# Side-chain preferences of a minibinder against a HEPN AbiU2-like protein

The starting design is a 65-residue minibinder whose long first helix supplies most of its interface with the target, a HEPN AbiU2-like domain-containing protein from *Pseudomonas*. All structures and binding outcomes described here are computed predictions, not measurements.

Target sequence: MNVLNEMTGMTIRHLQLLEGSVAQFFVLTEQAEQGMGEEKGNALLAKAKRDTFGTTVKRLVAVKSLPEVISARFEALVKERNWLVHNSLDDNRKATADEGRFEVFILRLEAIVDEVKALMKEISVRAESFALSRGVLPEDIEAKTAETLKEWRS

Starting binder sequence: MSDRDRDADSLRDAILMLRAKFRADLKKEAVELAFGDPEDLTEEEIDEIAADFLGPTVLERRRLA

A model of the two together, with the target as the first chain:
């Protein structure tokens, strides 16, 4: 069914957005070094983004940079991502033939998207707090972000 | 040692660069997810779309307090 495939694809794209954010958070909080220039920073980000979501979450949990309850939510979401990527085609076909399974499948996708958004907010707020705790000014973050976005829109 | 190399030695500058890239990438990706191609969006519209993913900045929290 095209609707279920489109919703599955959109859910996967939300998960990919979170994966990138977790990779960037790990590099920011664990790999930033005095003397690190833009080239080395970009290389570390590229390397971190090559890892699977599960691998990146495991590394983040191992360094204990997040509360246990947040870490558990990330670990649960890794399991949902694995279900979605590996098993959802079979569940999608079964949902087409069974209205009860169709509703459960849709609700599961919506729950994943909601959790992705909630965890991304958690990561983004913590990344900013980390930068501020290291002496970075919020005005400089805003200005540098705007500079980068201007290049994207040009 | 060049002035550029000396400036790049600062840990604070490295953290600023990484955090700013984090925010910029997230905004771009959130807009691309919602629209595919962010043709005519203002900065305010981009920020509205990204708000589902970013949470408030310190500056935004200060204004609301």
């Amino acid at each position: 069914m095209n609707v279920l495939n489109e919703m599955t694809g959109m859910t996967i794209r939300h998960l990919q957005l979170l994966e990138g954010s977790v990779a960037q958070f790990f590099v920011l909080t664990e790999q930033a070094e005095q003397g690190m220039g833009e080239e080395k920073g970009n290389a570390l980000l590229a390397k971190a983004k090559r890892d699977t979501f599960g691998t990146t979450v495991k590394r983040l949990v191992a360094v204990k940079s997040l509360p246990e309850v947040i870490s558990a939510r990330f670990e649960a979401l890794v399991k949902e991502r694995n279900w979605l990527v590996h098993n959802s085609l079979d569940d999608n076909r079964k949902a087409t033939a069974d209205e009860g399974r169709f509703e459960v499948f849709i609700l599961r996708l919506e729950a994943i998207v909601d959790e992705v958004k909630a965890l991304m907010k958690e990561i983004s707020v913590r990344a900013e707090s980390f930068a501020l705790s290291r002496g970075v000014l919020p005005e400089d973050i805003e200005a540098k972000t705007a500079e980068t976005l201007k290049e994207w829109r040009s | 040692m060049s002035d550029r190399d000396r400036d790049a030695d600062s840990l604070r500058d490295a953290i600023l660069m990484l955090r700013a890239k984090f925010r910029a990438d997230l905004k771009k990706e959130a807009v691309e997810l919602a629209f595919g191609d962010p043709e005519d969006l203002t900065e305010e519209e981009i920020d509205e779309i990204a708000a589902d993913f970013l949470g408030p900045t310190v500056l935004e929290r200060r204004r609301l307090a």

Along the first helix, binder Ile15, Leu16, Leu18 and Phe22 lie against a largely nonpolar surface that includes target Val27, Leu28, Ile123, Phe130 and Val136. The following loop reaches target Trp152 and Arg153. The second helix sets binder Phe53 against target Leu17 and Met120, and the third brings binder Leu59 to target Pro138. Each variant is made from, and compared with, the best design so far, called the incumbent.

## The long first helix

Computationally, the binder carrying Leu11 to Ile and Lys28 to Ser binds comparably to the starting design, which remains the incumbent. Ile11 rests on target Ala32, Glu33 and Gln34 as leucine does, and Ser28 still touches target Trp152. The length and charge of lysine therefore seem unnecessary for that contact.

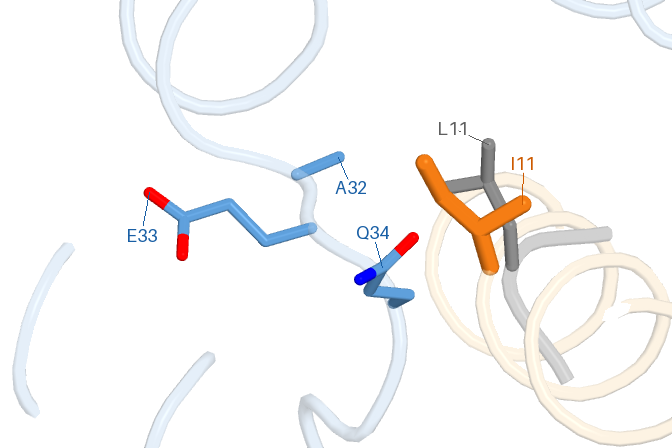
Binder Leu11 to Ile beside target Ala32, Glu33 and Gln34, with the old side chain in gray, the new one in orange and target residues in blue. Each close-up shows one of several predicted models, with close polar atoms joined by dashes; the discussion ignores those that don't recur across predictions.

A change is made to the binder: Leu33 to Phe. Predicted binding is unchanged, and leucine stays. The ring preserves the contacts with target Met10, Arg13 and His14 and extends to Leu17, while binder Glu29 gains a salt bridge to target Lys49. The site appears to accept a larger hydrophobic group without rewarding it.

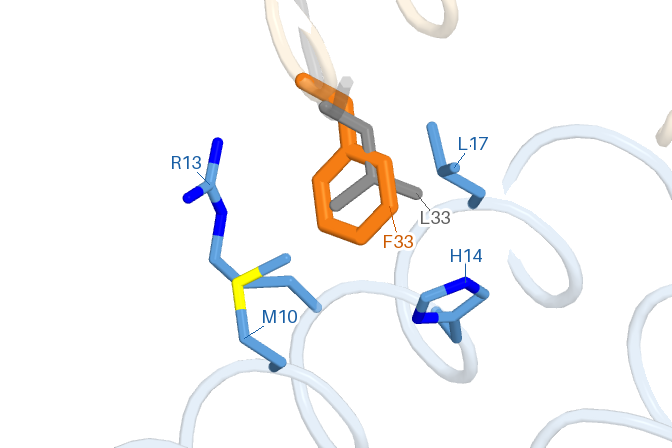
Binder Leu33 to Phe, with target Met10, Arg13, His14 and Leu17.

Applied to this binder, Glu32 to Leu is predicted to be neutral for binding, and it is not kept. The glutamate only grazes target Arg13 and Trp152, and leucine finds no lasting partner, so little seems at stake here. Elsewhere, binder Arg23 gains a hydrogen bond to target Ser124, and binder Arg19 loses its salt bridge to target Glu128.

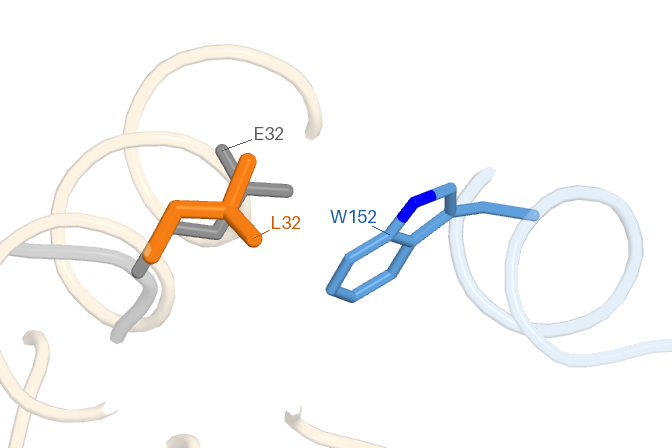
Binder Glu32 to Leu, shown with target Trp152.

The Arg19 to Gln variant is built from the incumbent. It is predicted to be the stronger binder and becomes the new incumbent. Arginine forms hydrogen bonds to target Ser124 and a salt bridge to Glu128; glutamine gives these up but stays against target Ala127, Ala131 and Ile141. A shorter, uncharged side chain may suit these nonpolar neighbours, since stripping water from a charged group can cost more than its bonds return. Nearby packing also shifts, with binder Phe22 exchanging target Gln24 and Phe25 for Ser124.

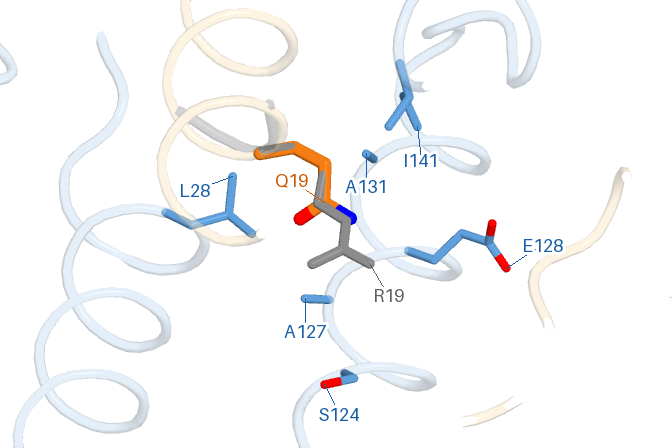
Binder Arg19 to Gln among target Ser124, Ala127, Glu128, Ala131 and Ile141.

The predicted affinity of the Leu11 to Tyr variant stays about level with the incumbent, so leucine is retained. Tyrosine covers the same stretch of target loop, Ala32 to Gln34, and also reaches target Arg134. There is evidently room for a ring, but the added surface brings no clear return.

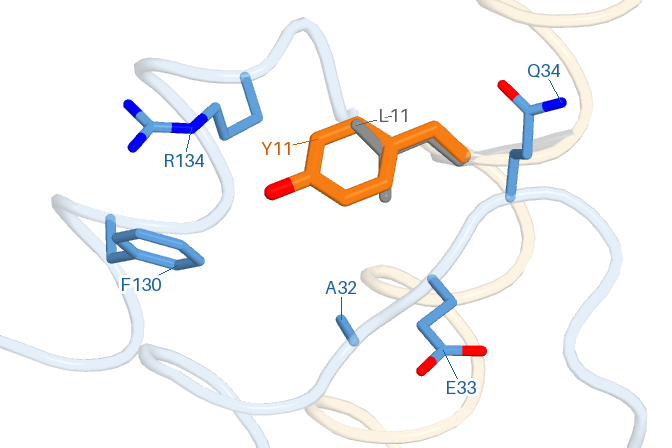
Binder Leu11 to Tyr, with target Ala32, Glu33, Gln34, Phe130 and Arg134.

In the computed comparison, the binder carrying Arg12 to Met and Leu16 to Ile binds much like the incumbent, and neither replacement is adopted. Met12 lies on target Gly135 and Val136 just as arginine does, suggesting that this contact needs no charge. Ile16 keeps target Val136, Asp140 and Lys144 but loses leucine's contact with Ile141.

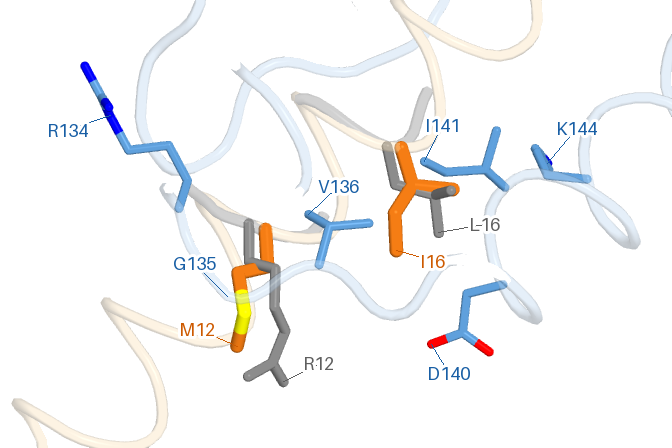
Binder Arg12 to Met and Leu16 to Ile, with target Gly135, Val136, Asp140, Ile141 and Lys144.

## The flanking helices and the ends of the first helix

Two changes are made to the binder: Leu11 to Ala and Ile46 to Arg. The predicted outcome is a decline in binding, and both are discarded. Ala11 touches only target Gln34, losing Ala32 and Glu33. Where Ile46 rests against target Arg153, Arg46 brings a like charge close, and the backbone hydrogen bond between binder Leu41 and that arginine disappears. Lost packing and repulsion are both plausible causes, and this variant cannot separate them.

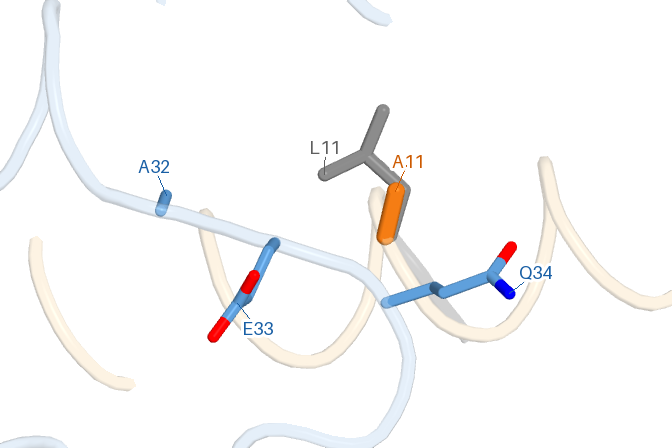
Binder Leu11 to Ala beside target Ala32, Glu33 and Gln34.

Applied together, Glu32 to Gln and Glu43 to Asp are predicted to be neutral for binding, leaving the incumbent in place. Both glutamates make only glancing contact with the target. Gln32 gains a backbone hydrogen bond with target Arg13, and Asp43 a salt bridge with target Arg153. Competition from water may explain why these peripheral bonds add so little.

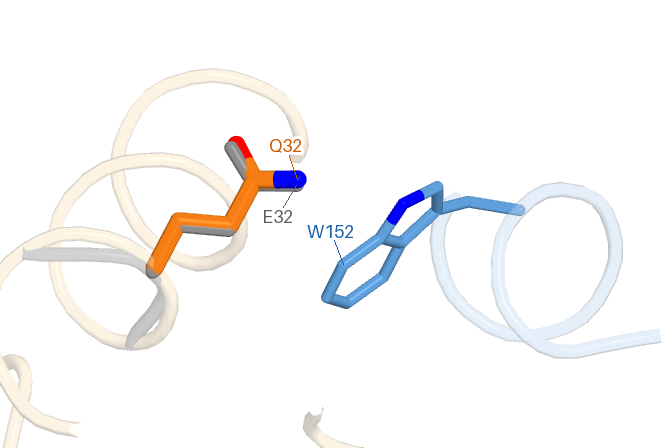
Binder Glu32 to Gln, shown with target Trp152.

A variant with Phe53 to Lys and Leu59 to Ala is built from the incumbent. It is modelled as the weaker binder and set aside. Phe53 nestles among target His14, Leu17, Lys117 and Met120, whereas lysine abandons this packing and puts a positive charge near Lys117, which also loses its salt bridge to binder Asp52. Ala59 retains little of leucine's contact with target Pro138, Glu139 and Glu142. Either replacement could account for the decline.

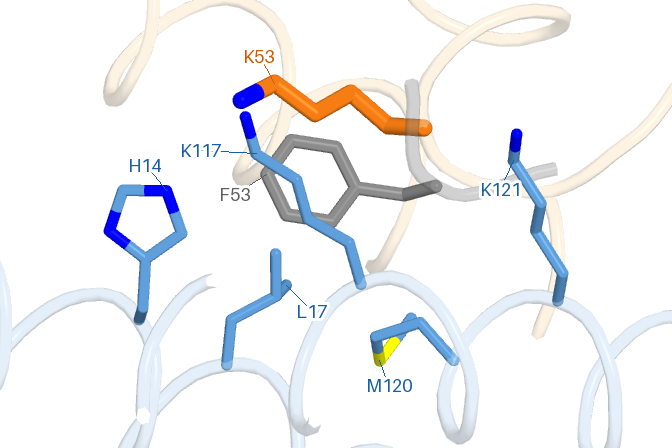
Binder Phe53 to Lys among target His14, Leu17, Lys117, Met120 and Lys121.

With Leu11 to Ile alone, affinity is expected to stay level with the incumbent, which stands. Isoleucine here touches target Glu33 and Gln34 but not Ala32. Together with the tyrosine result, this suggests that the exact shape of a bulky side chain matters little against this loop.

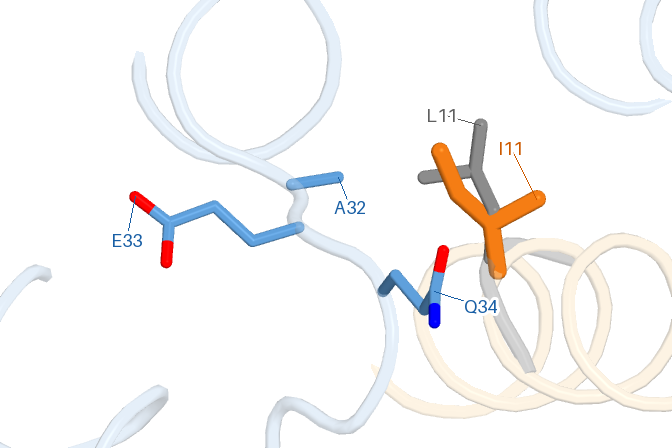
Binder Leu11 to Ile, with target Ala32, Glu33 and Gln34.

## The central interface and its polar margins

Computationally, the binder carrying Leu26 to Met and Leu41 to Lys binds more favorably than the incumbent, and both replacements are carried forward. Leu26 touches only target Met120, while the longer, flexible methionine also reaches Gly20 and Ser21, plausibly filling space between two target helices. Lys41 keeps the backbone hydrogen bond to target Arg153, and binder Val31 and Glu32 gain contacts with target Trp152. The added packing makes Met26 an attractive explanation, but neither replacement is tested alone.

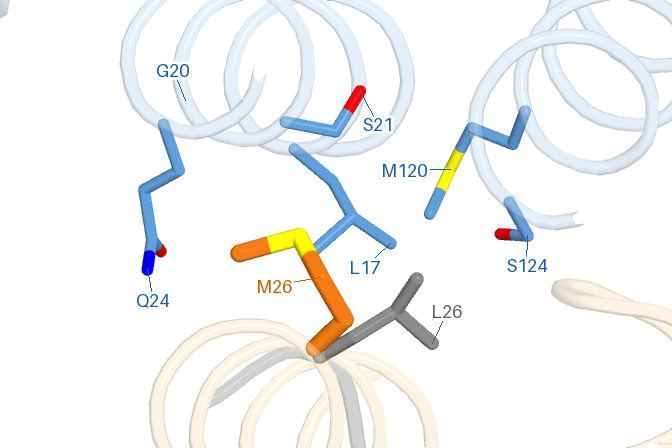
Binder Leu26 to Met, with target Leu17, Gly20, Ser21, Gln24, Met120 and Ser124.

The binder next receives Leu11 to Pro and Leu33 to Glu. Predicted binding declines, and the pair is dropped. Proline, which tends to disturb helices, only brushes target Glu33 and Gln34, where leucine makes steady contact. Glu33 of the binder gains a salt bridge to target Arg13 and a hydrogen bond to His14 but loses Met10. The new polar bonds apparently fail to offset what is lost at one or both positions.

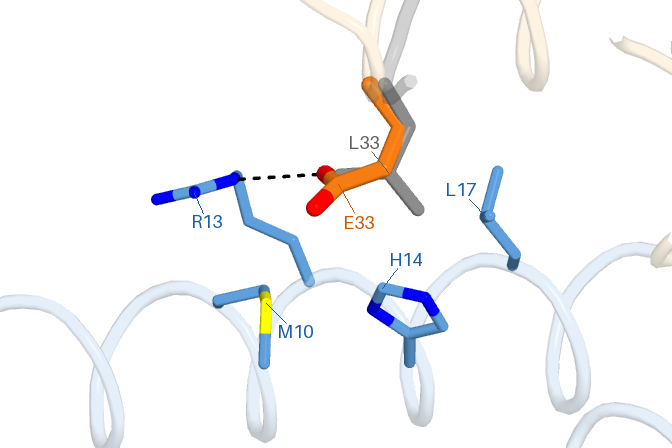
Binder Leu33 to Glu beside target Met10, Arg13, His14 and Leu17.

Applied to the incumbent, Ala20 to Asp is predicted to be neutral for binding and is not retained. Aspartate keeps alanine's contact with target Lys144 and adds hydrogen bonds to Thr145 and Thr148. These may do no more than repay the cost of partly removing a polar group from water.

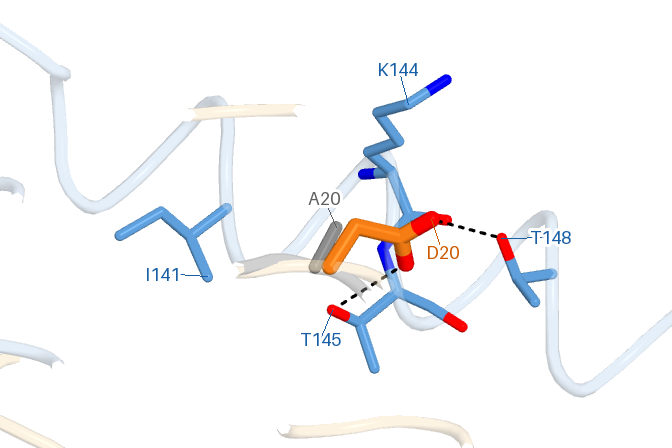
Binder Ala20 to Asp, with target Ile141, Lys144, Thr145 and Thr148.

A variant combining Lys21 to Arg with Leu33 to Glu is built from the incumbent. It is predicted to bind more weakly and goes no further. Arg21 trades lysine's packing against target Leu45 for a hydrogen bond to Asn42. Binder Glu33 again pairs with target Arg13 and again loses Met10. Its presence in both weakened variants casts suspicion on the glutamate, although it has a companion replacement each time.

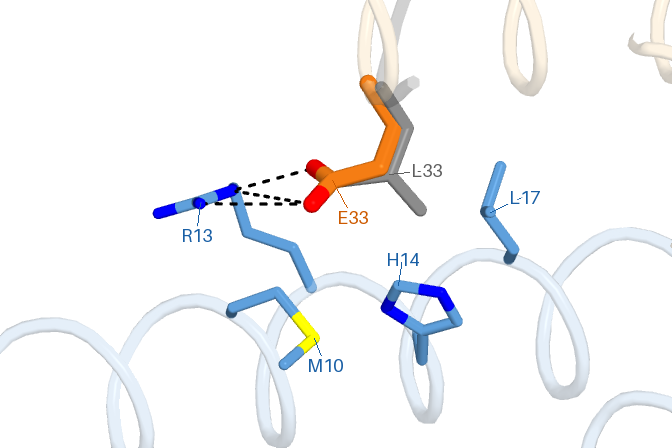
Binder Leu33 to Glu, shown with target Met10, Arg13, His14 and Leu17.

The computed affinity of the Asp52 to Glu variant stays about level with the incumbent, so aspartate remains. Either acid lies against target Lys117 and forms a salt bridge with it, suggesting that the pairing tolerates a longer side chain. A backbone hydrogen bond with target Lys121 passes from binder position 52 to Phe53.

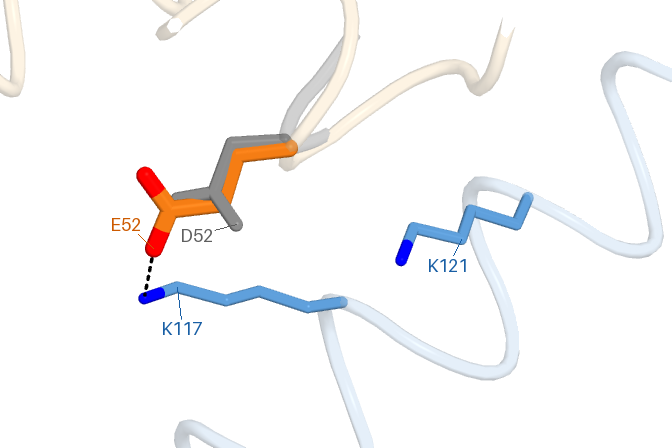
Binder Asp52 to Glu beside target Lys117 and Lys121.

Computationally, the binder carrying Lys21 to Arg and Asp52 to Glu binds comparably to the incumbent and does not displace it. Arg21 this time preserves the contact with target Leu45, and Glu52 keeps the salt bridge to target Lys117. Because arginine is tolerated here, Leu33 to Glu becomes the likelier cause of the decline seen when those two are combined.

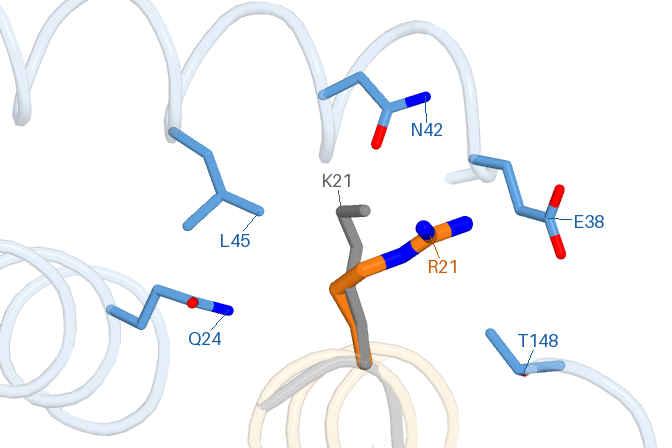
Binder Lys21 to Arg, with target Gln24, Glu38, Asn42, Leu45 and Thr148.

A single change is made to the binder: Ala20 to Gln. No real change in binding is predicted, and alanine stays. Glutamine maintains the contact with target Lys144 and adds a hydrogen bond to Thr148. As with aspartate, a polar bond to this target helix brings no evident advantage.

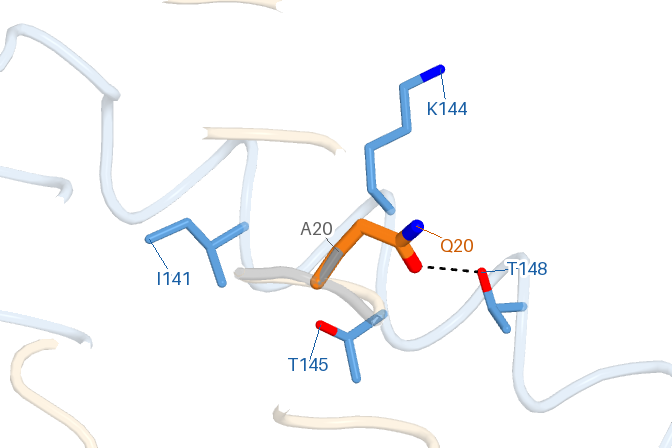
Binder Ala20 to Gln beside target Ile141, Lys144, Thr145 and Thr148.

## The interface as a whole

The best design overall carries Arg19 to Gln, Leu26 to Met and Leu41 to Lys, and it is predicted to bind far better than the starting design, with a confidently modelled interface.

Final binder sequence: MSDRDRDADSLRDAILMLQAKFRADMKKEAVELAFGDPEDKTEEEIDEIAADFLGPTVLERRRLA

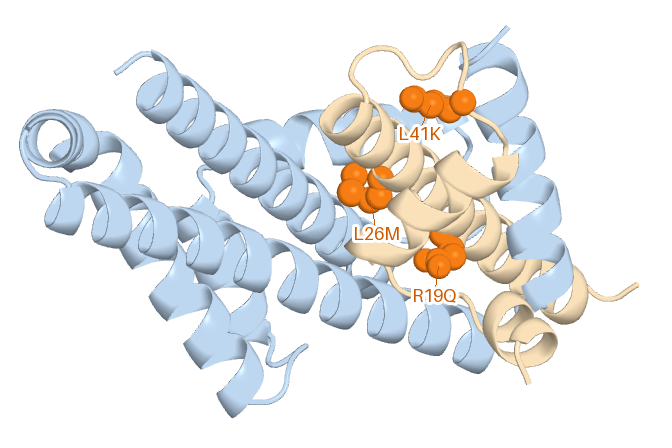
The final complex, with the target in pale blue, the binder in pale orange and the side chains that differ from the start as orange spheres.

The predictions favor a long, mainly hydrophobic helical face against this target. Binder Ile15, Leu16, Leu18 and Phe22 form its core, a role inferred chiefly from their contacts. At binder position 19, neutral glutamine is preferred to arginine beside target Ala127, Ala131 and Ile141. Methionine at position 26, spanning target Gly20, Ser21 and Met120, is favored in combination with lysine at position 41.

Around this core, the predictions favor a bulky side chain at binder position 11 (leucine, isoleucine or tyrosine) and a hydrophobic one at position 33 (leucine or phenylalanine) that reaches target Met10. They also support keeping binder Ile46, Phe53 and Leu59, while either acid at position 52 can pair with target Lys117. Binder positions 12, 20, 21, 28, 32 and 43 appear more permissive.

The evidence on what to avoid comes from paired replacements and is correspondingly less certain. It argues against a positive charge at binder position 46 or 53, facing target Arg153 or Lys117, and against glutamate at 33, alanine or proline at 11, and alanine at 59. Extra hydrogen bonds and salt bridges at the margins bring no predicted gain by themselves, and they appear to be a poor exchange for nonpolar packing.